# Mutating a minibinder against TsaE

The target is the tRNA threonylcarbamoyladenosine biosynthesis protein TsaE from Piscirickettsiaceae: MTLNTALQIDLLEEADTTAVAQQFALQLVEEPMMAQGMMVYLEGDLGAGKSFFCRALIQTLLPGQRVKSPTYTLLESYETSVATLLHFDLYRLCDAEELEFLGVRDLLTPPYLALVEWPSKGEGYLEKADVLLQFKVDAHGRKLSISAQNMRAQYFVNKLTKKIGMELDNKASKQ

The starting design is a helical minibinder of 75 residues: EERLFLRIAKIMAESDREEALRRLKRLLKEEKDPEDREQLKGFIEAIKDPITYRILALFYRAAYRRFQRRERRRR

Folding the sequences together gives this model.
Amino acid sequence: MTLNTALQIDLLEEADTTAVAQQFALQLVEEPMMAQGMMVYLEGDLGAGKSFFCRALIQTLLPGQRVKSPTYTLLESYETSVATLLHFDLYRLCDAEELEFLGVRDLLTPPYLALVEWPSKGEGYLEKADVLLQFKVDAHGRKLSISAQNMRAQYFVNKLTKKIGMELDNKASKQ
Amino acid sequence: EERLFLRIAKIMAESDREEALRRLKRLLKEEKDPEDREQLKGFIEAIKDPITYRILALFYRAAYRRFQRRERRRR
């Protein structure tokens, strides 16, 4: 029995992922969830769309900003006076204890948004997720599941679901 | 320290969309640093889209208000 409702989205092309990232960003700025810190876990195989979503989200908030891949650095951060934006890619993490050497305890001081690819690699050394994104690839394209892991995140996901549903309806009516 | 982020945030907080476009384009004409020029070009293009403009207006206005509160406390 689940305690929350997961949002399911078909991602037929890269533009669909960008649109979801834009709606995610809109919800972030309308409701100040980052003020208390927001931990977002991204799960899925290589090439499933995790890094593209992270870049699209960061670029929506910081247009024209050079977005560096954290594949080899494990972490890239973007300081703003609203929140610190943190993009982790833990694929190459050898030992979860290495996260302490990055100073994640100090970095995860609110306000922040943390986007964590391959979060199981850091188990025991990360804050618990507020929101989980699951990317899957099948014969028909990519699928994205967005689920809340606690009650304040459930409010965020409920609002996000309404935004995405309204956007799809508006696109259909403009045909 | 003067940073491009705060300059953009000030413009967004003080201006409607059309005035913000004019001020950002003027700032771009004066900017020499290639990385800052790319940020300005990207921001100018982004606020032409209404949905992206709303996101950026909310985010950058909040950033400027937070900066102003910090400045008042230092006095």

The site on TsaE includes a helical stretch from Gln22 to Glu30, a helix end and loop from Thr60 to Gln65, and the segment from Thr80 to Val82. The binder meets it mainly with helix 4, joined by helices 1 and 3. All structures and changes in binding described here are predictions, with no measurement behind them. Each round builds on the current lead, initially the starting design.

## Phe59Gln

Can glutamine replace the binder's Phe59, which reaches from helix 4 to the target's Val29, Leu61, Thr80 and Val82?

The variant comes out far behind in the prediction, with no reliable bound pose. A polar amide is probably a poor substitute for an aromatic ring on this largely hydrophobic patch.

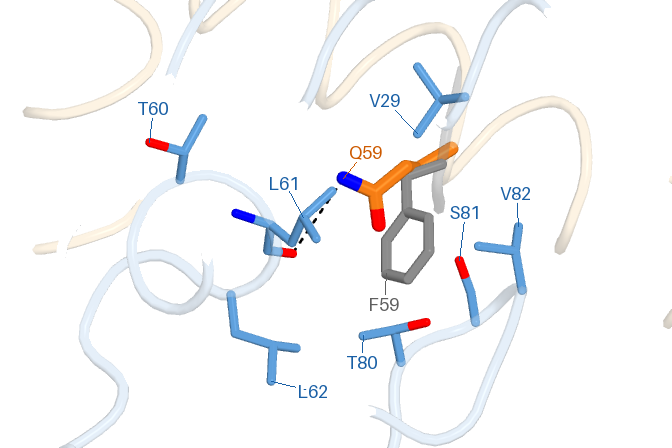
Phe59Gln, with the old side chain in gray, the new in orange, and target residues including Val29, Leu61, Thr80 and Val82 in blue. Dashes in these pictures mark polar contacts in a single prediction; some don't hold up in repeat predictions, and the text doesn't count them.

## Leu56Ala + Phe59Gly + Arg70Lys

What happens when helix 4 takes these three mutations together? Leu56 rests against the target's Leu61 and Pro63, Phe59 covers the hydrophobic patch, and Arg70 grazes the target's Ser81.

The prediction puts this design far behind and cannot place it with confidence. Losing two large nonpolar side chains is the likely cause, though this round does not separate the mutations.

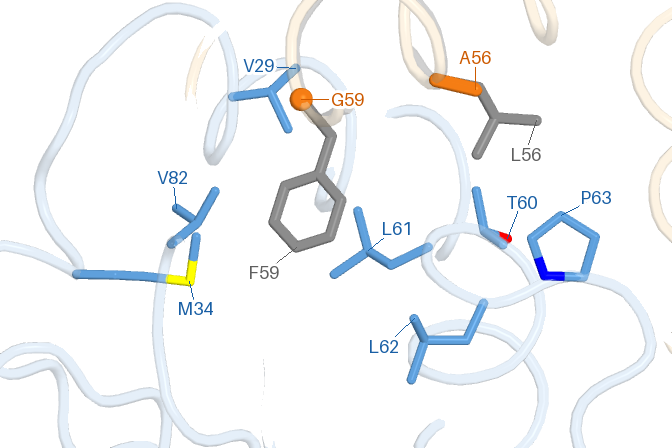
Phe59Gly + Leu56Ala laid onto the earlier pose, near target Val29, Leu61, Pro63 and Val82.

## Tyr60Gln

Tyr60, on the binder's helix 4, hydrogen-bonds to the backbone of the target's Leu61. Can glutamine take over?

It falls far behind in the prediction, and no dependable pose emerges. Glutamine can form hydrogen bonds too, but may lack the reach and rigidity that tyrosine's ring provides.

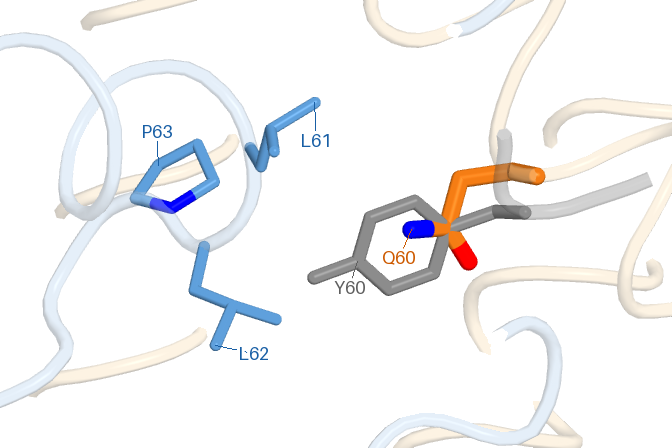
Tyr60Gln beside target Leu61, Leu62 and Pro63.

## Phe5Tyr + Gly42Met + Phe59Leu

How do mutations on three helices fare? Phe5 on helix 1 lies against the target's Leu62 and Thr80, Gly42 on helix 3 skims its Pro63 and Gly64, and Phe59 occupies the hydrophobic patch.

Together they come out far behind in the prediction. Tyr5 only brushes target Ser81, while Met42 meets Gly64. Leu59 retains Val29, Leu61 and Val82 and makes a backbone hydrogen bond to Ser81, but loses Thr80. The binder's Gln39, Ile55 and Leu56 also lose contacts. Disturbed packing at both phenylalanine positions may explain the drop, but no single mutation can be blamed.

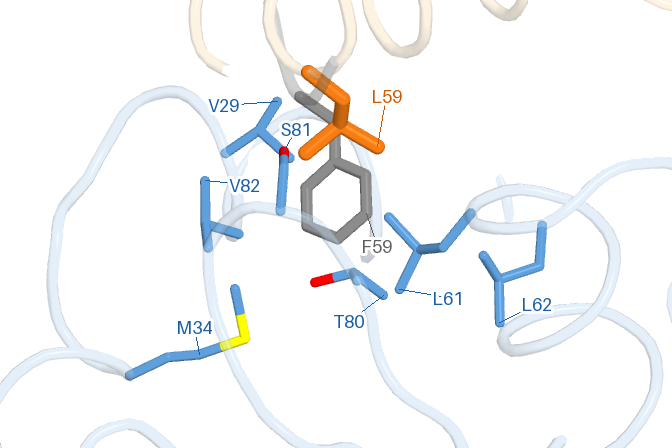
Phe59Leu among target Val29, Leu61, Thr80, Ser81 and Val82.

## Arg66Asn

What does asparagine do in place of the binder's Arg66, a helix 4 residue that hydrogen-bonds to the backbone of target Ser81?

This mutation comes out ahead in the prediction, and the variant becomes the current lead. Asn66 keeps the hydrogen bond and also nestles against Ser81. A short, neutral amide seems to fit this loop more closely than a long, flexible arginine.

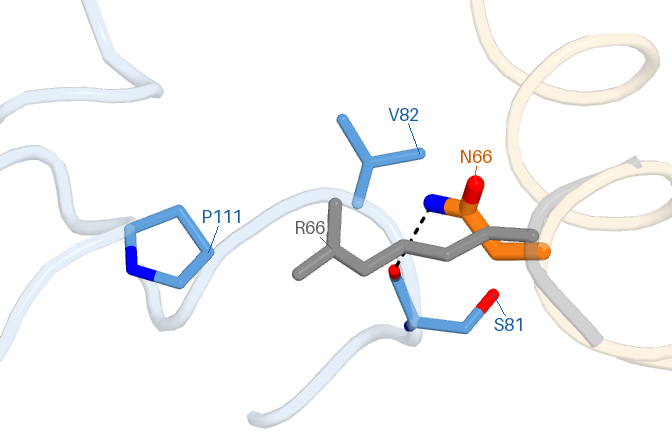
Arg66Asn near target Ser81, Val82 and Pro111.

## Phe5Tyr + Glu38Asp + Ala46Thr

What if Phe5, the partner of target Leu62 and Thr80, changes along with two helix 3 residues? Glu38 lightly touches the target's Gly64, and Ala46 sits against its Pro63.

The result is far behind the current lead in the prediction, without a trustworthy pose. New hydroxyl groups at positions 5 and 46 may upset close nonpolar packing. Both rounds containing Phe5Tyr fare poorly, but neither isolates it.

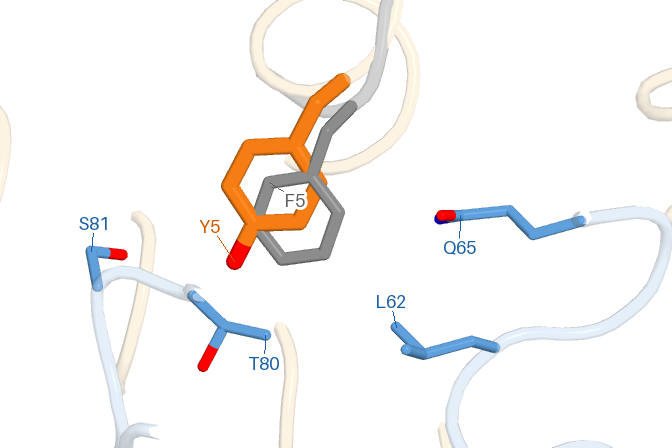
Phe5Tyr laid onto the earlier pose, near target Leu62, Gln65, Thr80 and Ser81.

## Glu38Arg + Gly42Ala + Glu71Lys

Do two charge reversals and an added methyl group matter? The binder's Glu38 and Gly42 only skim the target loop around Gly64, and Glu71 on helix 4 has no lasting target contact.

The variant is about level in the prediction and is not kept. Arg38 hydrogen-bonds to the Gly64 backbone but also lies against the target's Arg66, another positive charge. Ala42 meets target Pro63, Lys71 stays free, and binder Gln39 loses its packing with target Gln65. The gains and costs may cancel.

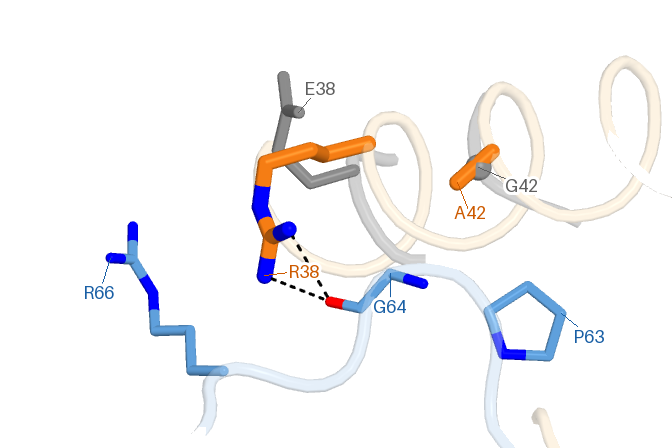
Glu38Arg + Gly42Ala beside target Pro63, Gly64 and Arg66.

## Gln39Leu + Ala62Ser + Asn66Asp

What comes of changing polarity opposite both target loops? Gln39 on helix 3 lies along target Gly64 and Gln65, Ala62 on helix 4 grazes Val82, and Asn66 bonds to Ser81.

In the prediction, this design lands far behind. Leu39 and Asp66 make only glancing contact with their loops, and Ser62 still just grazes Val82. Binder Thr52 gains a hydrogen bond to target Gln22, but Phe5 loses target Thr80 and Ala63 loses its backbone hydrogen bond to Ser81. Neutral amides plausibly suit these loops better than leucine or a charged aspartate, though the effects cannot be separated.

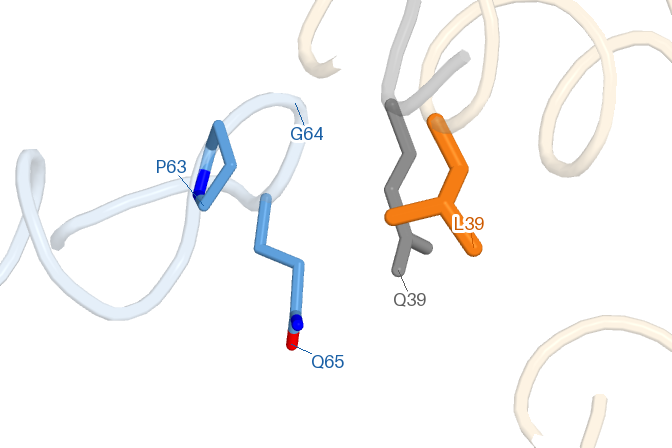
Gln39Leu beside target Pro63, Gly64 and Gln65.

## Leu56Tyr

Is there room for tyrosine where the binder's Leu56 meets target Leu61 and Pro63?

Tyrosine comes out far behind in the prediction, leaving the pose uncertain. Its ring is probably too bulky. The earlier variant containing Ala56 is consistent with a preference for leucine's size, although it also lacks Phe59.

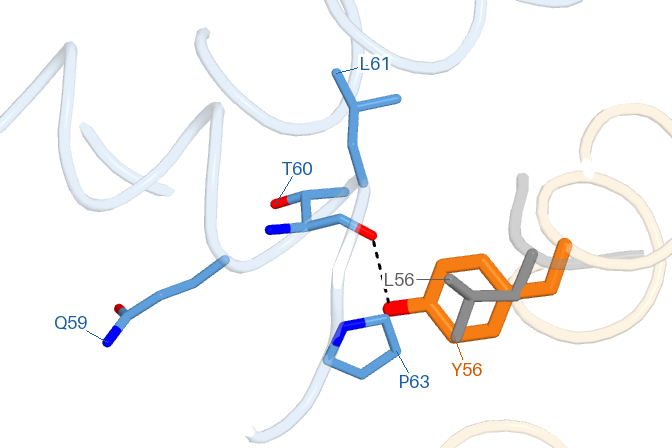
Leu56Tyr near target Gln59, Thr60, Leu61 and Pro63.

## Arg75Gln

Does it matter if Arg75, the binder's terminal loop residue with no stable target contact, becomes glutamine?

The prediction is essentially unchanged, and the current lead stays. Gln75 also finds no partner, so the charge here seems unimportant to the interface.

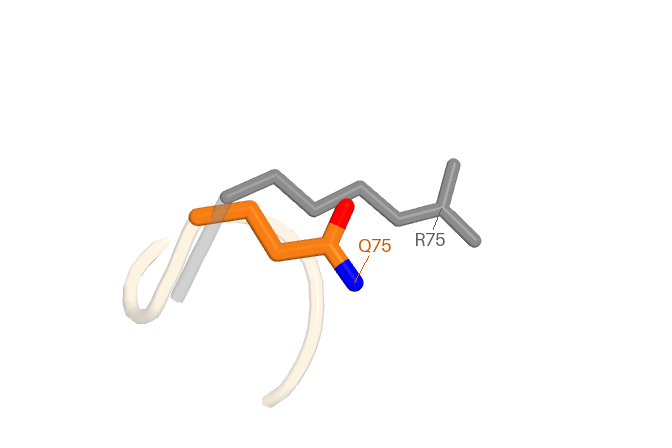
Arg75Gln, with no target residue near enough to draw.

## Glu71Lys

What does reversing the charge of the binder's Glu71, which sits clear of the target, do alone?

It comes out about even in the prediction and is set aside. Lys71 likewise makes no lasting contact, which probably explains the indifference.

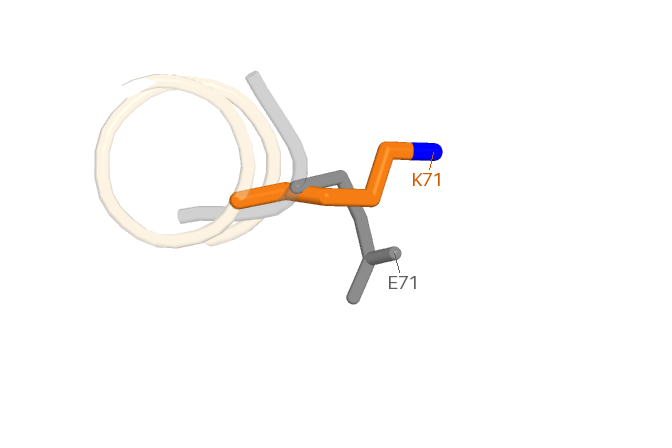
Glu71Lys, with no target residue close enough to show.

## Arg70Lys

How does lysine alone compare with the binder's Arg70, which grazes target Ser81?

The two are roughly tied in the prediction, so arginine stays. Lys70 loses the faint contact at no evident cost. This points to Leu56Ala and Phe59Gly as the likely trouble in the second round.

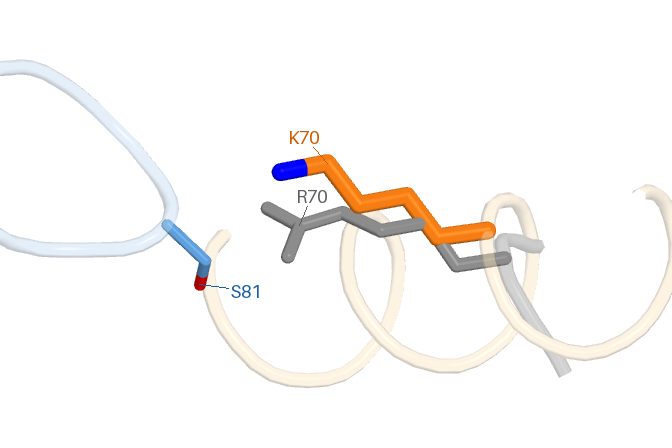
Arg70Lys near target Ser81.

## Arg70Thr

And if that same arginine, at the edge of target Ser81, becomes a small, uncharged threonine?

Again the variant runs level in the prediction and is not carried forward. Thr70 has no persistent contact, suggesting that neither length nor charge matters much here.

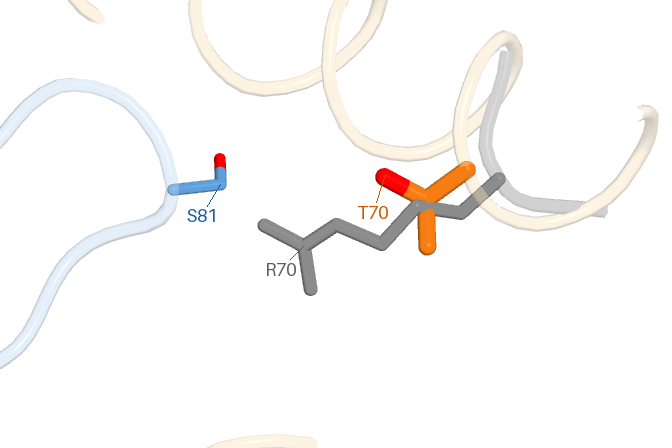
Arg70Thr near target Ser81.

## Phe67Tyr

What does a hydroxyl group change on the binder's Phe67, a helix 4 residue without a regular target partner?

The prediction hardly moves, and the current lead stands. Tyr67 also stays off the target, apparently leaving the hydroxyl nothing there to bond with.

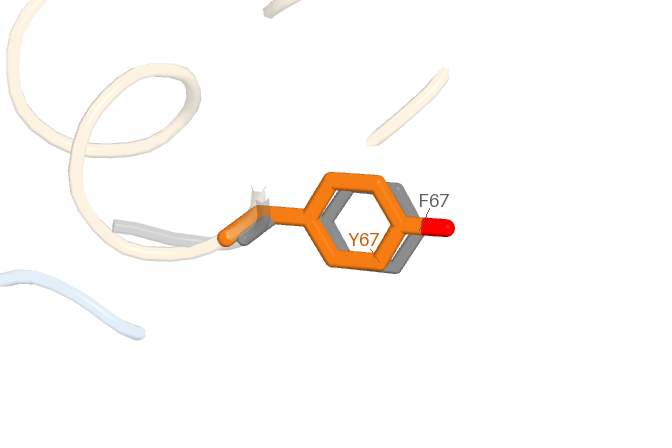
Phe67Tyr, with no target residue within drawing range.

## Ile51Val

Ile51, early in the binder's helix 4, brushes target Gln23. What does shortening it to valine do?

The variant is neither ahead nor behind in the prediction and is not adopted. Val51 brushes Gln23 as before, so the extra carbon probably contributes little.

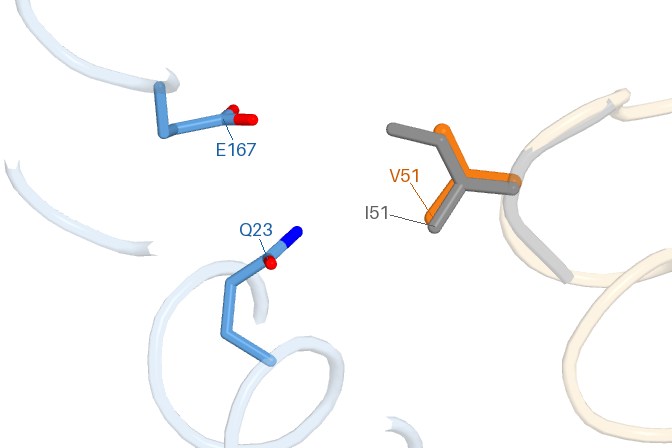
Ile51Val near target Gln23 and Glu167.

## Gly42Ala + Ile51Leu + Thr52Leu

What happens when three lightly engaged binder positions change together? Gly42 skims target Pro63 and Gly64, Ile51 brushes Gln23, and Thr52 on helix 4 just reaches Gln22.

The combination comes out ahead in the prediction and becomes the current lead. Ala42 settles against Pro63 and Leu52 against Gln22, while Leu51 lightly touches Gln22, Gln23 and Leu26. Binder Gln39 loses its packing with target Gln65. Added nonpolar contact at the rim is a likely reason. Since Gly42Ala also appears in a level round, Leu52 is a plausible contributor, but no variant isolates it.

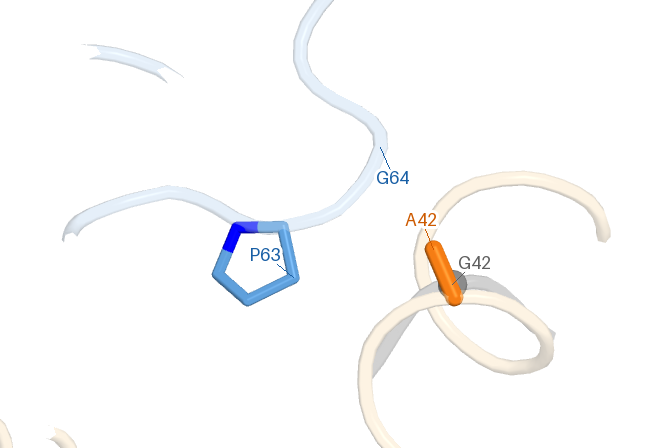
Gly42Ala beside target Pro63 and Gly64.

## Gly42Ala + Ile51Leu + Thr52Leu + Arg66Asn

The best design overall carries these four mutations. It comes out ahead of the start in the prediction, with a confidently modelled interface.

Its sequence is: EERLFLRIAKIMAESDREEALRRLKRLLKEEKDPEDREQLKAFIEAIKDPLLYRILALFYRAAYRNFQRRERRRR

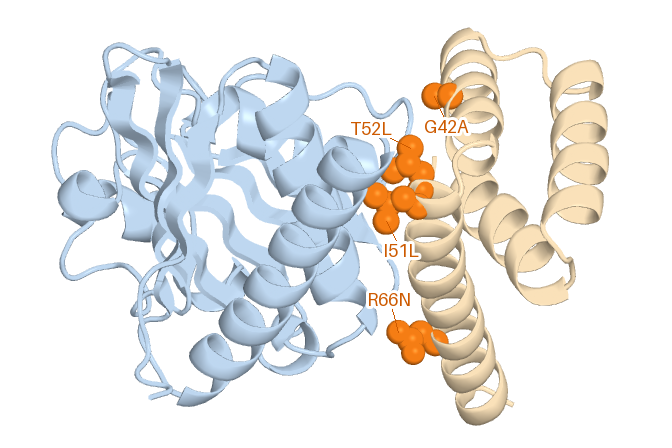
The final complex, with the target in pale blue, the binder in pale orange and the side chains that differ from the start as orange spheres.

## What does TsaE want from a binder?

The predictions favor a hydrophobic face on helix 4, with phenylalanine at 59 over target Val29, Leu61, Thr80 and Val82, leucine at 56 against Leu61 and Pro63, and tyrosine at 60 reaching the Leu61 backbone. The binder's Phe43, Ile55 and Leu58 add packing, and its Arg54 forms a salt bridge with target Glu30, although these four are untested.

Around that core, the predictions favor asparagine at binder position 66, beside target Ser81. On the weaker evidence of combined mutations, they also favor alanine at 42, leucines at 51 and 52, and keeping Phe5, Gln39 and Ala46.

The changes to avoid are those that shrink the core side chains, make them polar or crowd position 56. The substitutions tried alone at binder positions 67, 70, 71 and 75 make little difference to predicted binding.